# Reshaping a minibinder against a WYL domain-containing protein

A tryptophan stands out from a β-sheet of the target, a WYL domain-containing protein from Aeromonas. The starting design, a 78-residue minibinder, rests a helix against its broad ring and pairs a strand with the neighbouring sheet edge.

Target sequence: MTQHLQCWLITKDQRKQLFSPYQLVNYKGTWHLVGVSEGRLQAYPLSSIALVELSQQTFTRDPLIARQIDTDPTLWRSGMIEVLLKASASIAINFQHRPLLPEQEIVKTLDDGALLLSSRVLDANQILPVIKSWMPGLTVISPGFIHEQIVRDLRHLLTLMSQAPP

Starting binder: GYWIVYADLRWPEIREALRRLPGAVVTIMFGPDGPPAEAPDPDDPDAPPFRTRIRVPASPENRERLRRLGLTIDRREN

Co-folded model of the target and the binder:
């Protein structure tokens, strides 16, 4: 019975969890760390990960899980949400040169040179760093609940910045 | 279907495969020590290759692309 090390996975939103890593998978241009956390199959784009620390805890690889990862990406991508975004014409070239969003696809080039993009993520926190990097040229179109979450986060930031001491 | 390739590939070879094989799903399989804490140095001649699995749509075009990369199809997957 071969033992594998578990690791502490710290995501860029500062959440920390014990993770049983199985494989690193490139799917649609995005590298994902795929494994088990809290008894469930989970996948994290590398861009969402701040740190991986090896632990002293071990796990035994489940061969059924390993086979599932290899043969059916929908199983470790369960719960992922397709997000539509618009990149303004002024920043479009950057998204054309290489993918900057998790599982990025260019859906359409608009008449003014802007791009309609898609991305697949677990939640808005996996997109927010890219939105911040390209502000104000990158916006979420759909789904509505992701759009609203991002707007709320930005309004909160604006409120905090307006209240900062002189 | 899909062509399935198993190979021990160094990082530059993985990058080239991703560039040359549209629609590929590329997997790096971890050993008991888990993922590396740091990204591999692509210029390190002593870095060991990664145990890699490549899955591409089974087409004559992808068969030729694999051949040009020096990769051998191990099996077909439905």
């Amino acid at each position: 019975m071969t033992q594998h090390l578990q690791c502490w996975l710290i995501t860029k939103d500062q959440r920390k969890q014990l993770f049983s890593p199985y494989q690193l998978v490139n799917y649609k241009g995005t590298w994902h760390l795929v494994g088990v956390s809290e008894g469930r199959l989970q996948a994290y784009p590398l861009s969402s990960i701040a740190l991986v620390e090896l632990s002293q805890q071990t796990f035994t690889r489940d061969p059924l899980i390993a086979r599932q990862i290899d043969t059916d990406p929908t199983l470790w991508r369960s719960g992922m949400i397709e997000v539509l975004l618009k990149a303004s014409a002024s920043i479009a070239i950057n998204f054309q040169h290489r993918p900057l969003l998790p599982e990025q696809e260019i859906v359409k080039t608009l008449d003014d040179g802007a791009l309609l993009l898609s991305s697949r993520v677990l939640d808005a926190n996996q997109i927010l760093p890219v939105i911040k990097s390209w502000m104000p040229g990158l916006t979420v179109i759909s789904p509505g609940f992701i759009h609203e979450q991002i707007v709320r986060d930005l309004r909160h930031l604006l409120t905090l910045m307006s209240q900062a001491p002189p | 279907g899909y062509w399935i390739v198993y190979a021990d590939l160094r990082w530059p070879e993985i990058r080239e495969a991703l560039r040359r094989l549209p629609g590929a799903v590329v997997t790096i399989m971890f050993g008991p020590d888990g993922p590396p804490a740091e990204a591999p140095d692509p210029d390190d001649p002593d870095a060991p290759p990664f145990r890699t699995r490549i899955r591409v749509p089974a087409s004559p075009e992808n068969r030729e692309r694999l051949r040009r990369l020096g990769l051998t199809i191990d099996r077909r997957e439905n």

That tryptophan is the target's W31. Every structure here is a computer model, and every binding outcome is predicted from such models rather than measured. Each round makes one or two replacements in the binder and compares the result with the running best, initially the starting design.

## Round 1: I28->Y and D33->L

The binder's I28, on its second strand, shares a backbone hydrogen bond with target L24 and presses against L24 and W31. Its loop residue D33 only grazes target L5 and L54. What do tyrosine and leucine do in these places?

Predicted affinity is lower, and both are dropped. The variant has no reliably modelled position on the target. Tyrosine may crowd the strand pairing, but the effects of the two replacements cannot be separated.

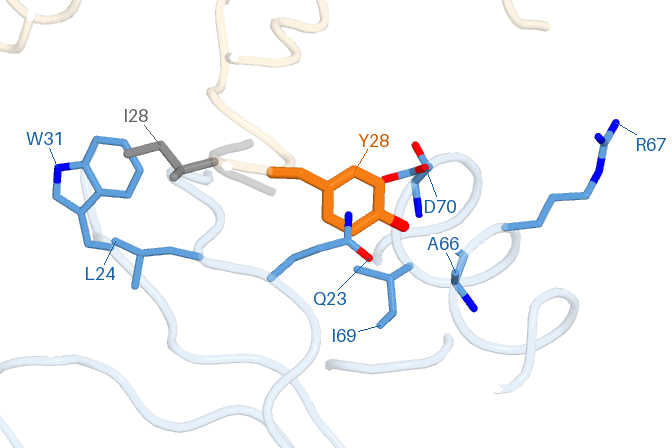
I28->Y overlaid on the earlier pose, with the old side chain gray, the new one orange, and target Q23, L24, W31, A66, R67, I69 and D70 blue. Each close-up shows one of several predicted models, with close polar atoms joined by dashes; some don't hold up in repeat predictions, and the text doesn't count them.

## Round 2: I54->L

I54 lies on the binder's third strand and makes no lasting contact with the target. Does it matter if leucine moves the side chain's branch point?

Predicted binding is essentially unchanged, so I54 stays. The variant's placement is uncertain, though a neutral result fits a conservative change away from the contact surface.

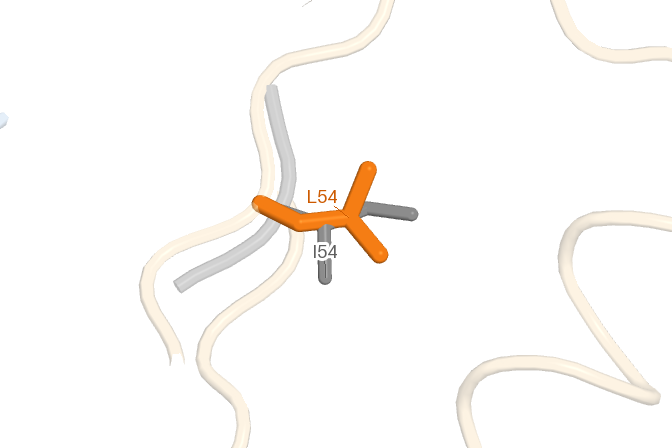
I54->L, with no target residue close enough to draw.

## Round 3: P35->L and E77->K

The binder's loop residue P35 leans on target P21, while E77, on its fourth strand, brushes target T71. How does a larger hydrophobic residue fare alongside a charge reversal?

The pair reduces predicted binding and is discarded. No dependable complex emerges. Losing proline may loosen the loop, although the lysine could also be responsible.

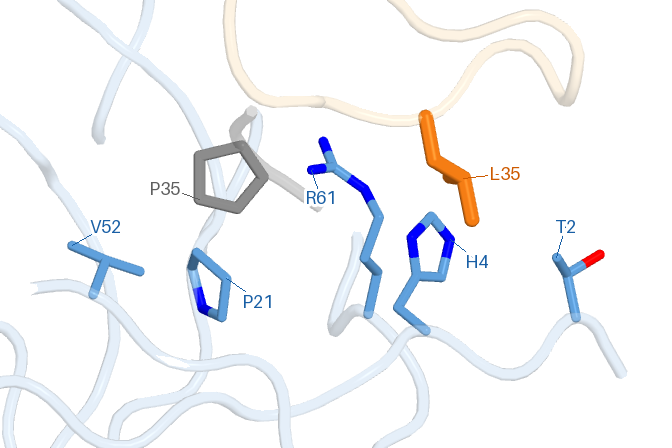
P35->L overlaid on the earlier pose, near target T2, H4, P21, V52 and R61.

## Round 4: T72->E

The binder's T72 sits in a loop with no consistent partner on the target. What does a negative charge do here?

It leaves predicted affinity about the same, and threonine is retained. The model cannot place this variant with confidence, but the position is plausibly too remote for its charge to matter.

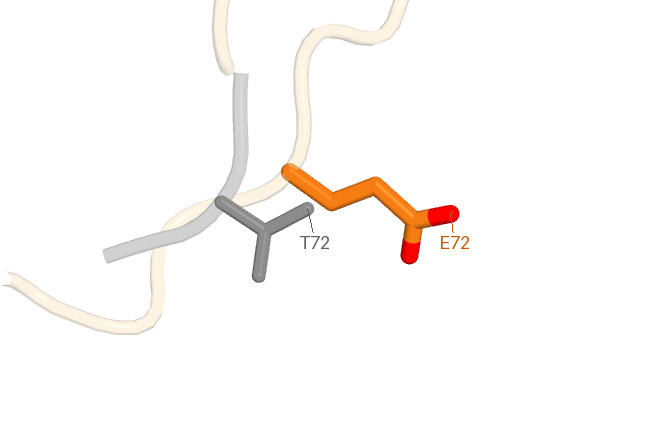
T72->E, with no target residue within drawing range.

## Round 5: I28->A

The binder's I28 lies against target L24 and W31 while its backbone bonds to L24. What happens when alanine trims the side chain to a methyl group?

Predicted binding is reduced, so isoleucine remains. No trustworthy pose shows the new contacts. Since alanine can still make backbone hydrogen bonds, the likely cost is lost hydrophobic bulk, perhaps along with isoleucine's preference for strands.

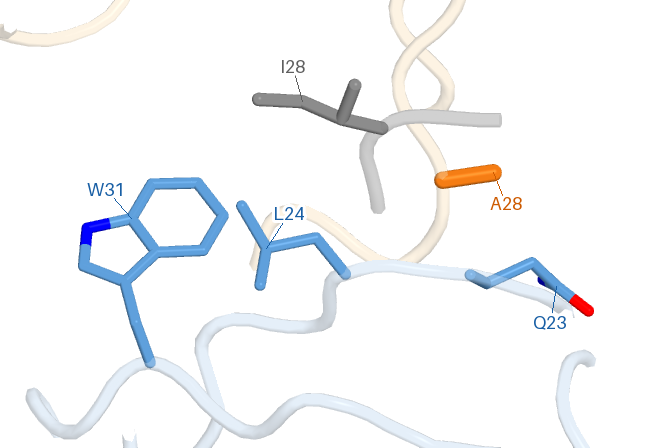
I28->A overlaid on the earlier pose, beside target Q23, L24 and W31.

## Round 6: L18->M

On the binder's first helix, L18 nestles against target N26 and W31. How does methionine, also nonpolar but longer and unbranched, compare?

Methionine gives lower predicted affinity and is set aside. Its contacts are unresolved, but leucine's compact fork may fit against the ring better than a flexible chain does.

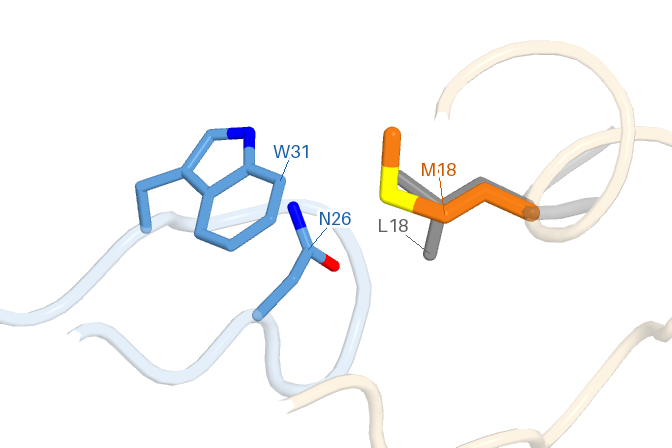
L18->M beside target N26 and W31.

## Round 7: V25->L and F30->Y

The binder's V25, on the second strand, touches target Y27. In the following loop, F30 spreads across target P21, Y22, Q23, L24 and L33. What comes of enlarging both?

Together they reduce predicted binding, and the starting design is still the running best. The modelled arrangement is unreliable. Tyrosine's hydroxyl may be hard to accommodate, or leucine may suit the strand less well than valine; this round cannot say which.

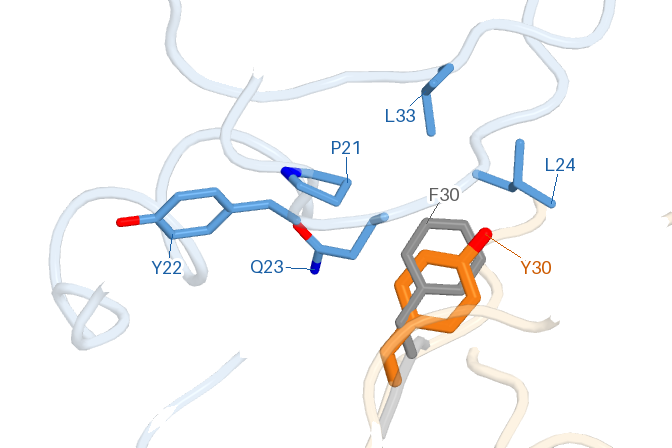
F30->Y among target P21, Y22, Q23, L24 and L33.

## Round 8: R55->S

From the binder's third strand, R55 reaches out to hydrogen-bond with the backbone of target T71. What changes with a much shorter serine?

Predicted affinity holds roughly level, and R55 stays. Serine makes no steady contact with the target, which suggests that the arginine's bond contributes little. Exposed hydrogen bonds often behave this way, because water can satisfy the same groups.

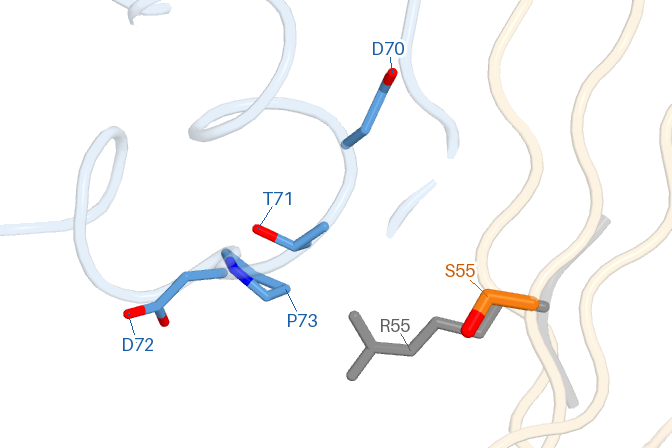
R55->S near target D70, T71, D72 and P73.

## Round 9: F30->L

The ring of the binder's F30 covers target P21 through L24, as well as L33. How does a smaller, nonaromatic leucine do on this patch?

Predicted binding is improved, and this variant becomes the running best. L30 gives up target L33 but still meets P21 through L24, and it adds a backbone hydrogen bond with Y22. Elsewhere, binder R55 gains contact with target P73, while binder I28 loses its packing against target L24. The compact leucine probably lets the loop settle close enough to extend the backbone pairing.

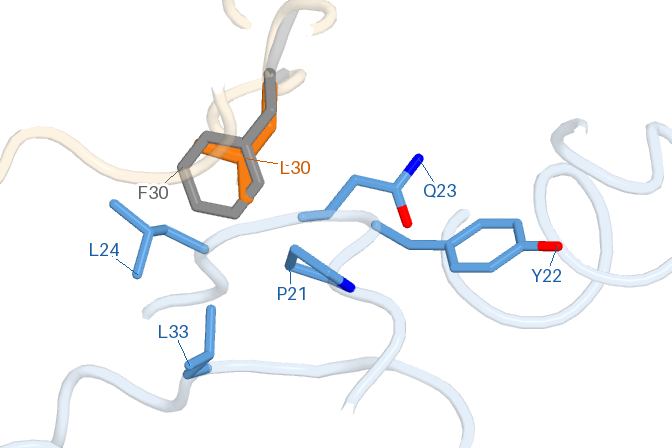
F30->L among target P21, Y22, Q23, L24 and L33.

## Round 10: I14->F and L30->M

I14, on the binder's first helix, rests against target W31, and the newly installed L30 covers target P21 through L24 and bonds to Y22. What follows from phenylalanine at the first site and methionine at the second?

Predicted affinity is far lower, so neither is kept. The model finds no convincing way to seat the variant. Phenylalanine could crowd W31 and methionine could unsettle the loop, but neither effect is isolated.

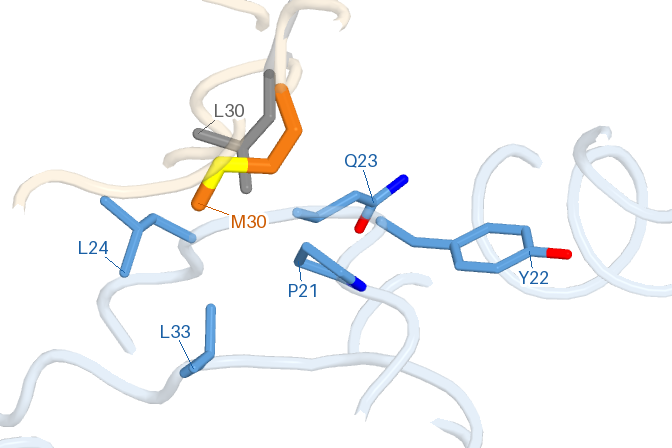
L30->M beside target P21, Y22, Q23, L24 and L33.

## Round 11: L18->Y

The binder's L18 contacts both an amide, target N26, and an aromatic ring, target W31. How does tyrosine, with a hydroxyl and a ring of its own, fare between them?

The replacement lowers predicted affinity, and leucine stays. With no secure pose to inspect, one possible explanation is that the long, flat side chain is the wrong shape for the space leucine fills.

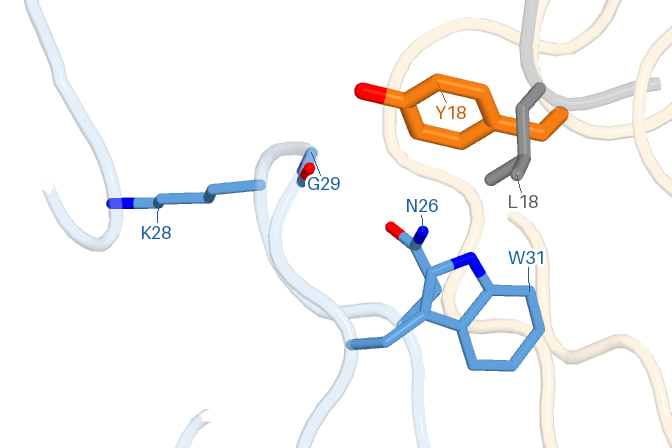
L18->Y near target N26, K28, G29 and W31.

## Round 12: A24->S and R53->K

The binder's loop residue A24 skims target N26. On its third strand, R53 lies against target D70 and hydrogen-bonds to that residue's backbone. What do an added hydroxyl and a different positive group bring?

Predicted affinity is much higher, and both replacements enter the running best. S24 still only skims N26, whereas K53 trades the arginine's contacts for a salt bridge with D70. Binder M29 picks up target Q23, binder V25 loses target Y27, and binder R55 lets go of target T71 and P73.

Pairing lysine's positive tip with the aspartate is the most visible explanation. Still, serine might help shape its loop, and neither replacement is tested alone.

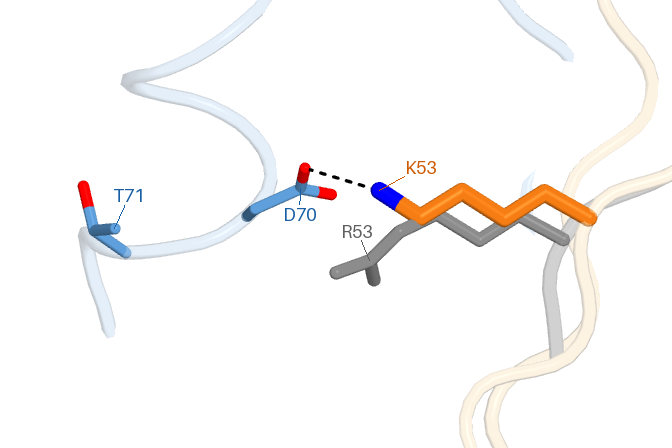
R53->K beside target D70 and T71.

## Round 13: V25->I

In the running best, the binder's V25 makes only glancing contact with the target's own V25 and N26. Does isoleucine's extra carbon make a difference?

It improves predicted binding and is carried forward. I25 reaches target Y27 and P73. Binder I28 regains its packing with target L24, K53 adds a hydrogen bond to the backbone of target D70, and R55 returns to target P73, although M29 leaves target Q23.

Like valine, isoleucine branches right next to the backbone, a shape that suits strands. It probably adds reach while preserving that geometry, which the leucine in round 7 may not do.

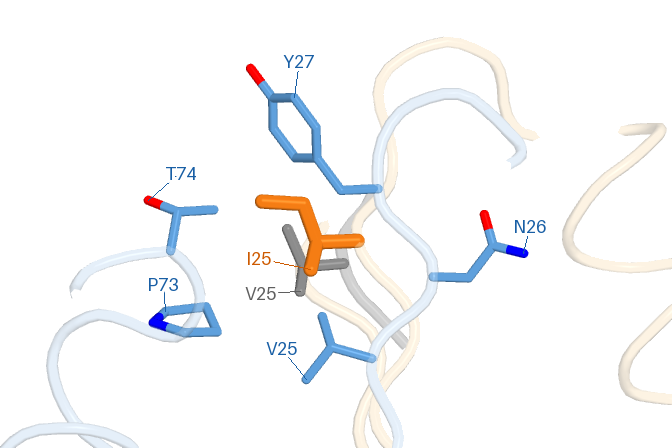
V25->I with target V25, N26, Y27, P73 and T74.

## Round 14: P32->S

The binder's loop residue P32 sits against target T2 and H4 and shares a backbone hydrogen bond with L5. What happens with a more flexible, polar serine?

Predicted binding is sharply reduced, so proline is retained. S32 keeps the H4 contact and the L5 bond but loses T2. Farther off, binder I25 and I28 stop packing against target P73 and L24 respectively, and K53 loses its bond to the backbone of target D70. These scattered losses suggest that proline's rigidity helps position the whole binder.

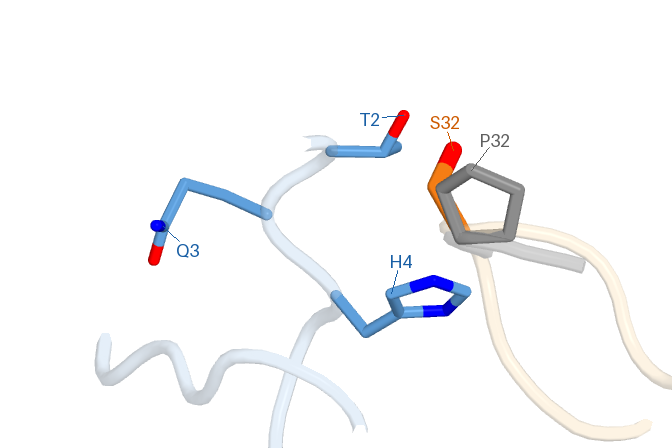
P32->S beside target T2, Q3 and H4.

## Round 15: I28->T

The binder's I28 again touches both L24 and W31 of the target, with its backbone bonded to L24. How does threonine, similarly branched but smaller and polar, compare?

Predicted affinity is much lower, and the running best stands. T28 preserves the backbone bond but loses both side-chain contacts. Taken with the alanine result, this implies that the position needs nonpolar bulk even when the strand pairing is intact.

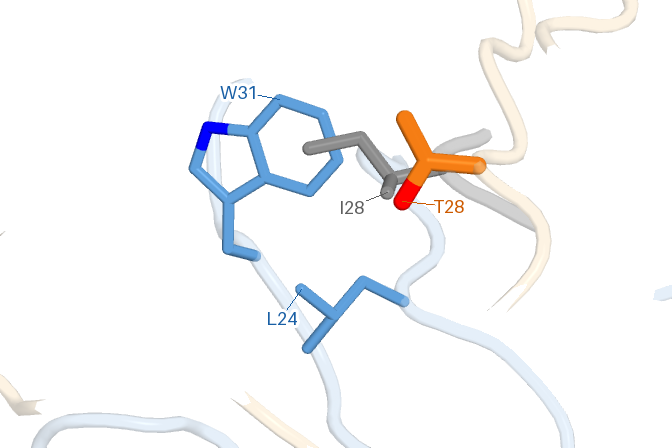
I28->T beside target L24 and W31.

## Round 16: L18->E

The binder's L18 remains tucked against target N26 and W31. What does a negatively charged glutamate do there?

It greatly reduces predicted binding and is not adopted. E18 hydrogen-bonds to N26 but no longer covers W31. The same distant contacts of binder I25, I28 and K53 disappear as in round 14, while M29 regains target Q23. The new polar bond seems poor compensation for uncovering a hydrophobic ring.

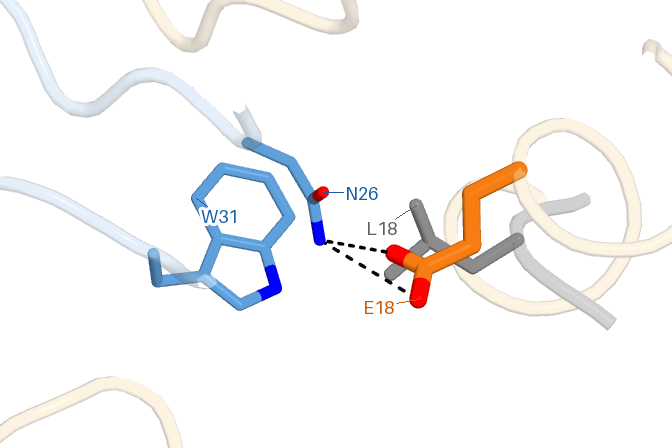
L18->E beside target N26 and W31.

## Round 17: L18->R

Arginine can stack on aromatic rings and donate hydrogen bonds to amides. How does it fare in place of the binder's L18, which touches target W31 and N26?

Predicted affinity is far lower, and L18 stays. The complex is too uncertain to reveal new contacts. Alongside methionine, tyrosine and glutamate, the result points to a preference for a compact, branched, nonpolar side chain.

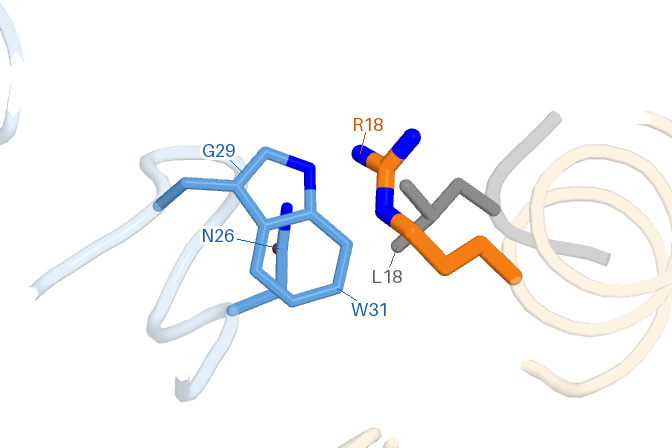
L18->R near target N26, G29 and W31.

## The overall best: A24->S, V25->I, F30->L and R53->K

The best design is the one from round 13, with a confidently modelled interface and much higher predicted affinity than the start.

Final binder: GYWIVYADLRWPEIREALRRLPGSIVTIMLGPDGPPAEAPDPDDPDAPPFRTKIRVPASPENRERLRRLGLTIDRREN

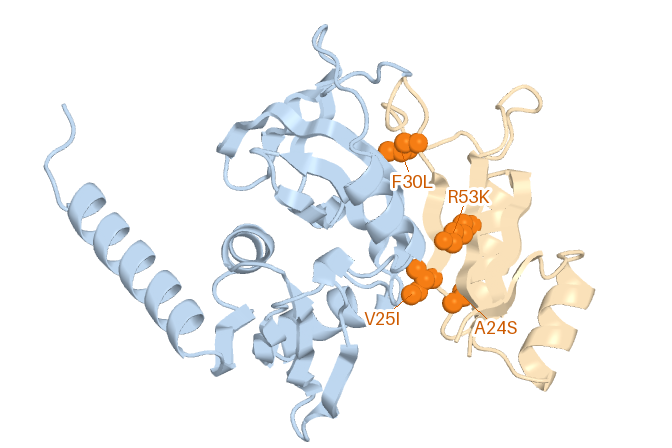
The whole final complex, with the target pale blue, the binder pale orange, and the side chains that differ from the start as orange spheres.

## What this target wants from a binder

The predictions favor a strand that continues the target's sheet, with binder V26, I28 and L30 making backbone bonds to target N26, L24 and Y22. Along it, they favor branched hydrophobic side chains: isoleucine at binder position 25 for target Y27 and P73, isoleucine at 28 for target L24 and W31, and leucine rather than phenylalanine at 30.

Target W31 is covered by binder W11, I14, L18 and I28, with leucine preferred at 18 over every alternative tried. On one flank, the models favor a rigid proline at binder position 32, against the target's N-terminus. On the other, they favor lysine at 53 facing target D70, with the caveat that it arrives together with serine at 24. Binder positions 54, 55 and 72 appear tolerant of the replacements tested.

The predictions argue against shrinking binder I28, giving up P32, or putting longer or bulkier residues in place of L18. Above all, they disfavor polar or charged side chains at binder positions 18 and 28, where hydrogen bonds do not appear to make up for lost nonpolar contact with the target's W31.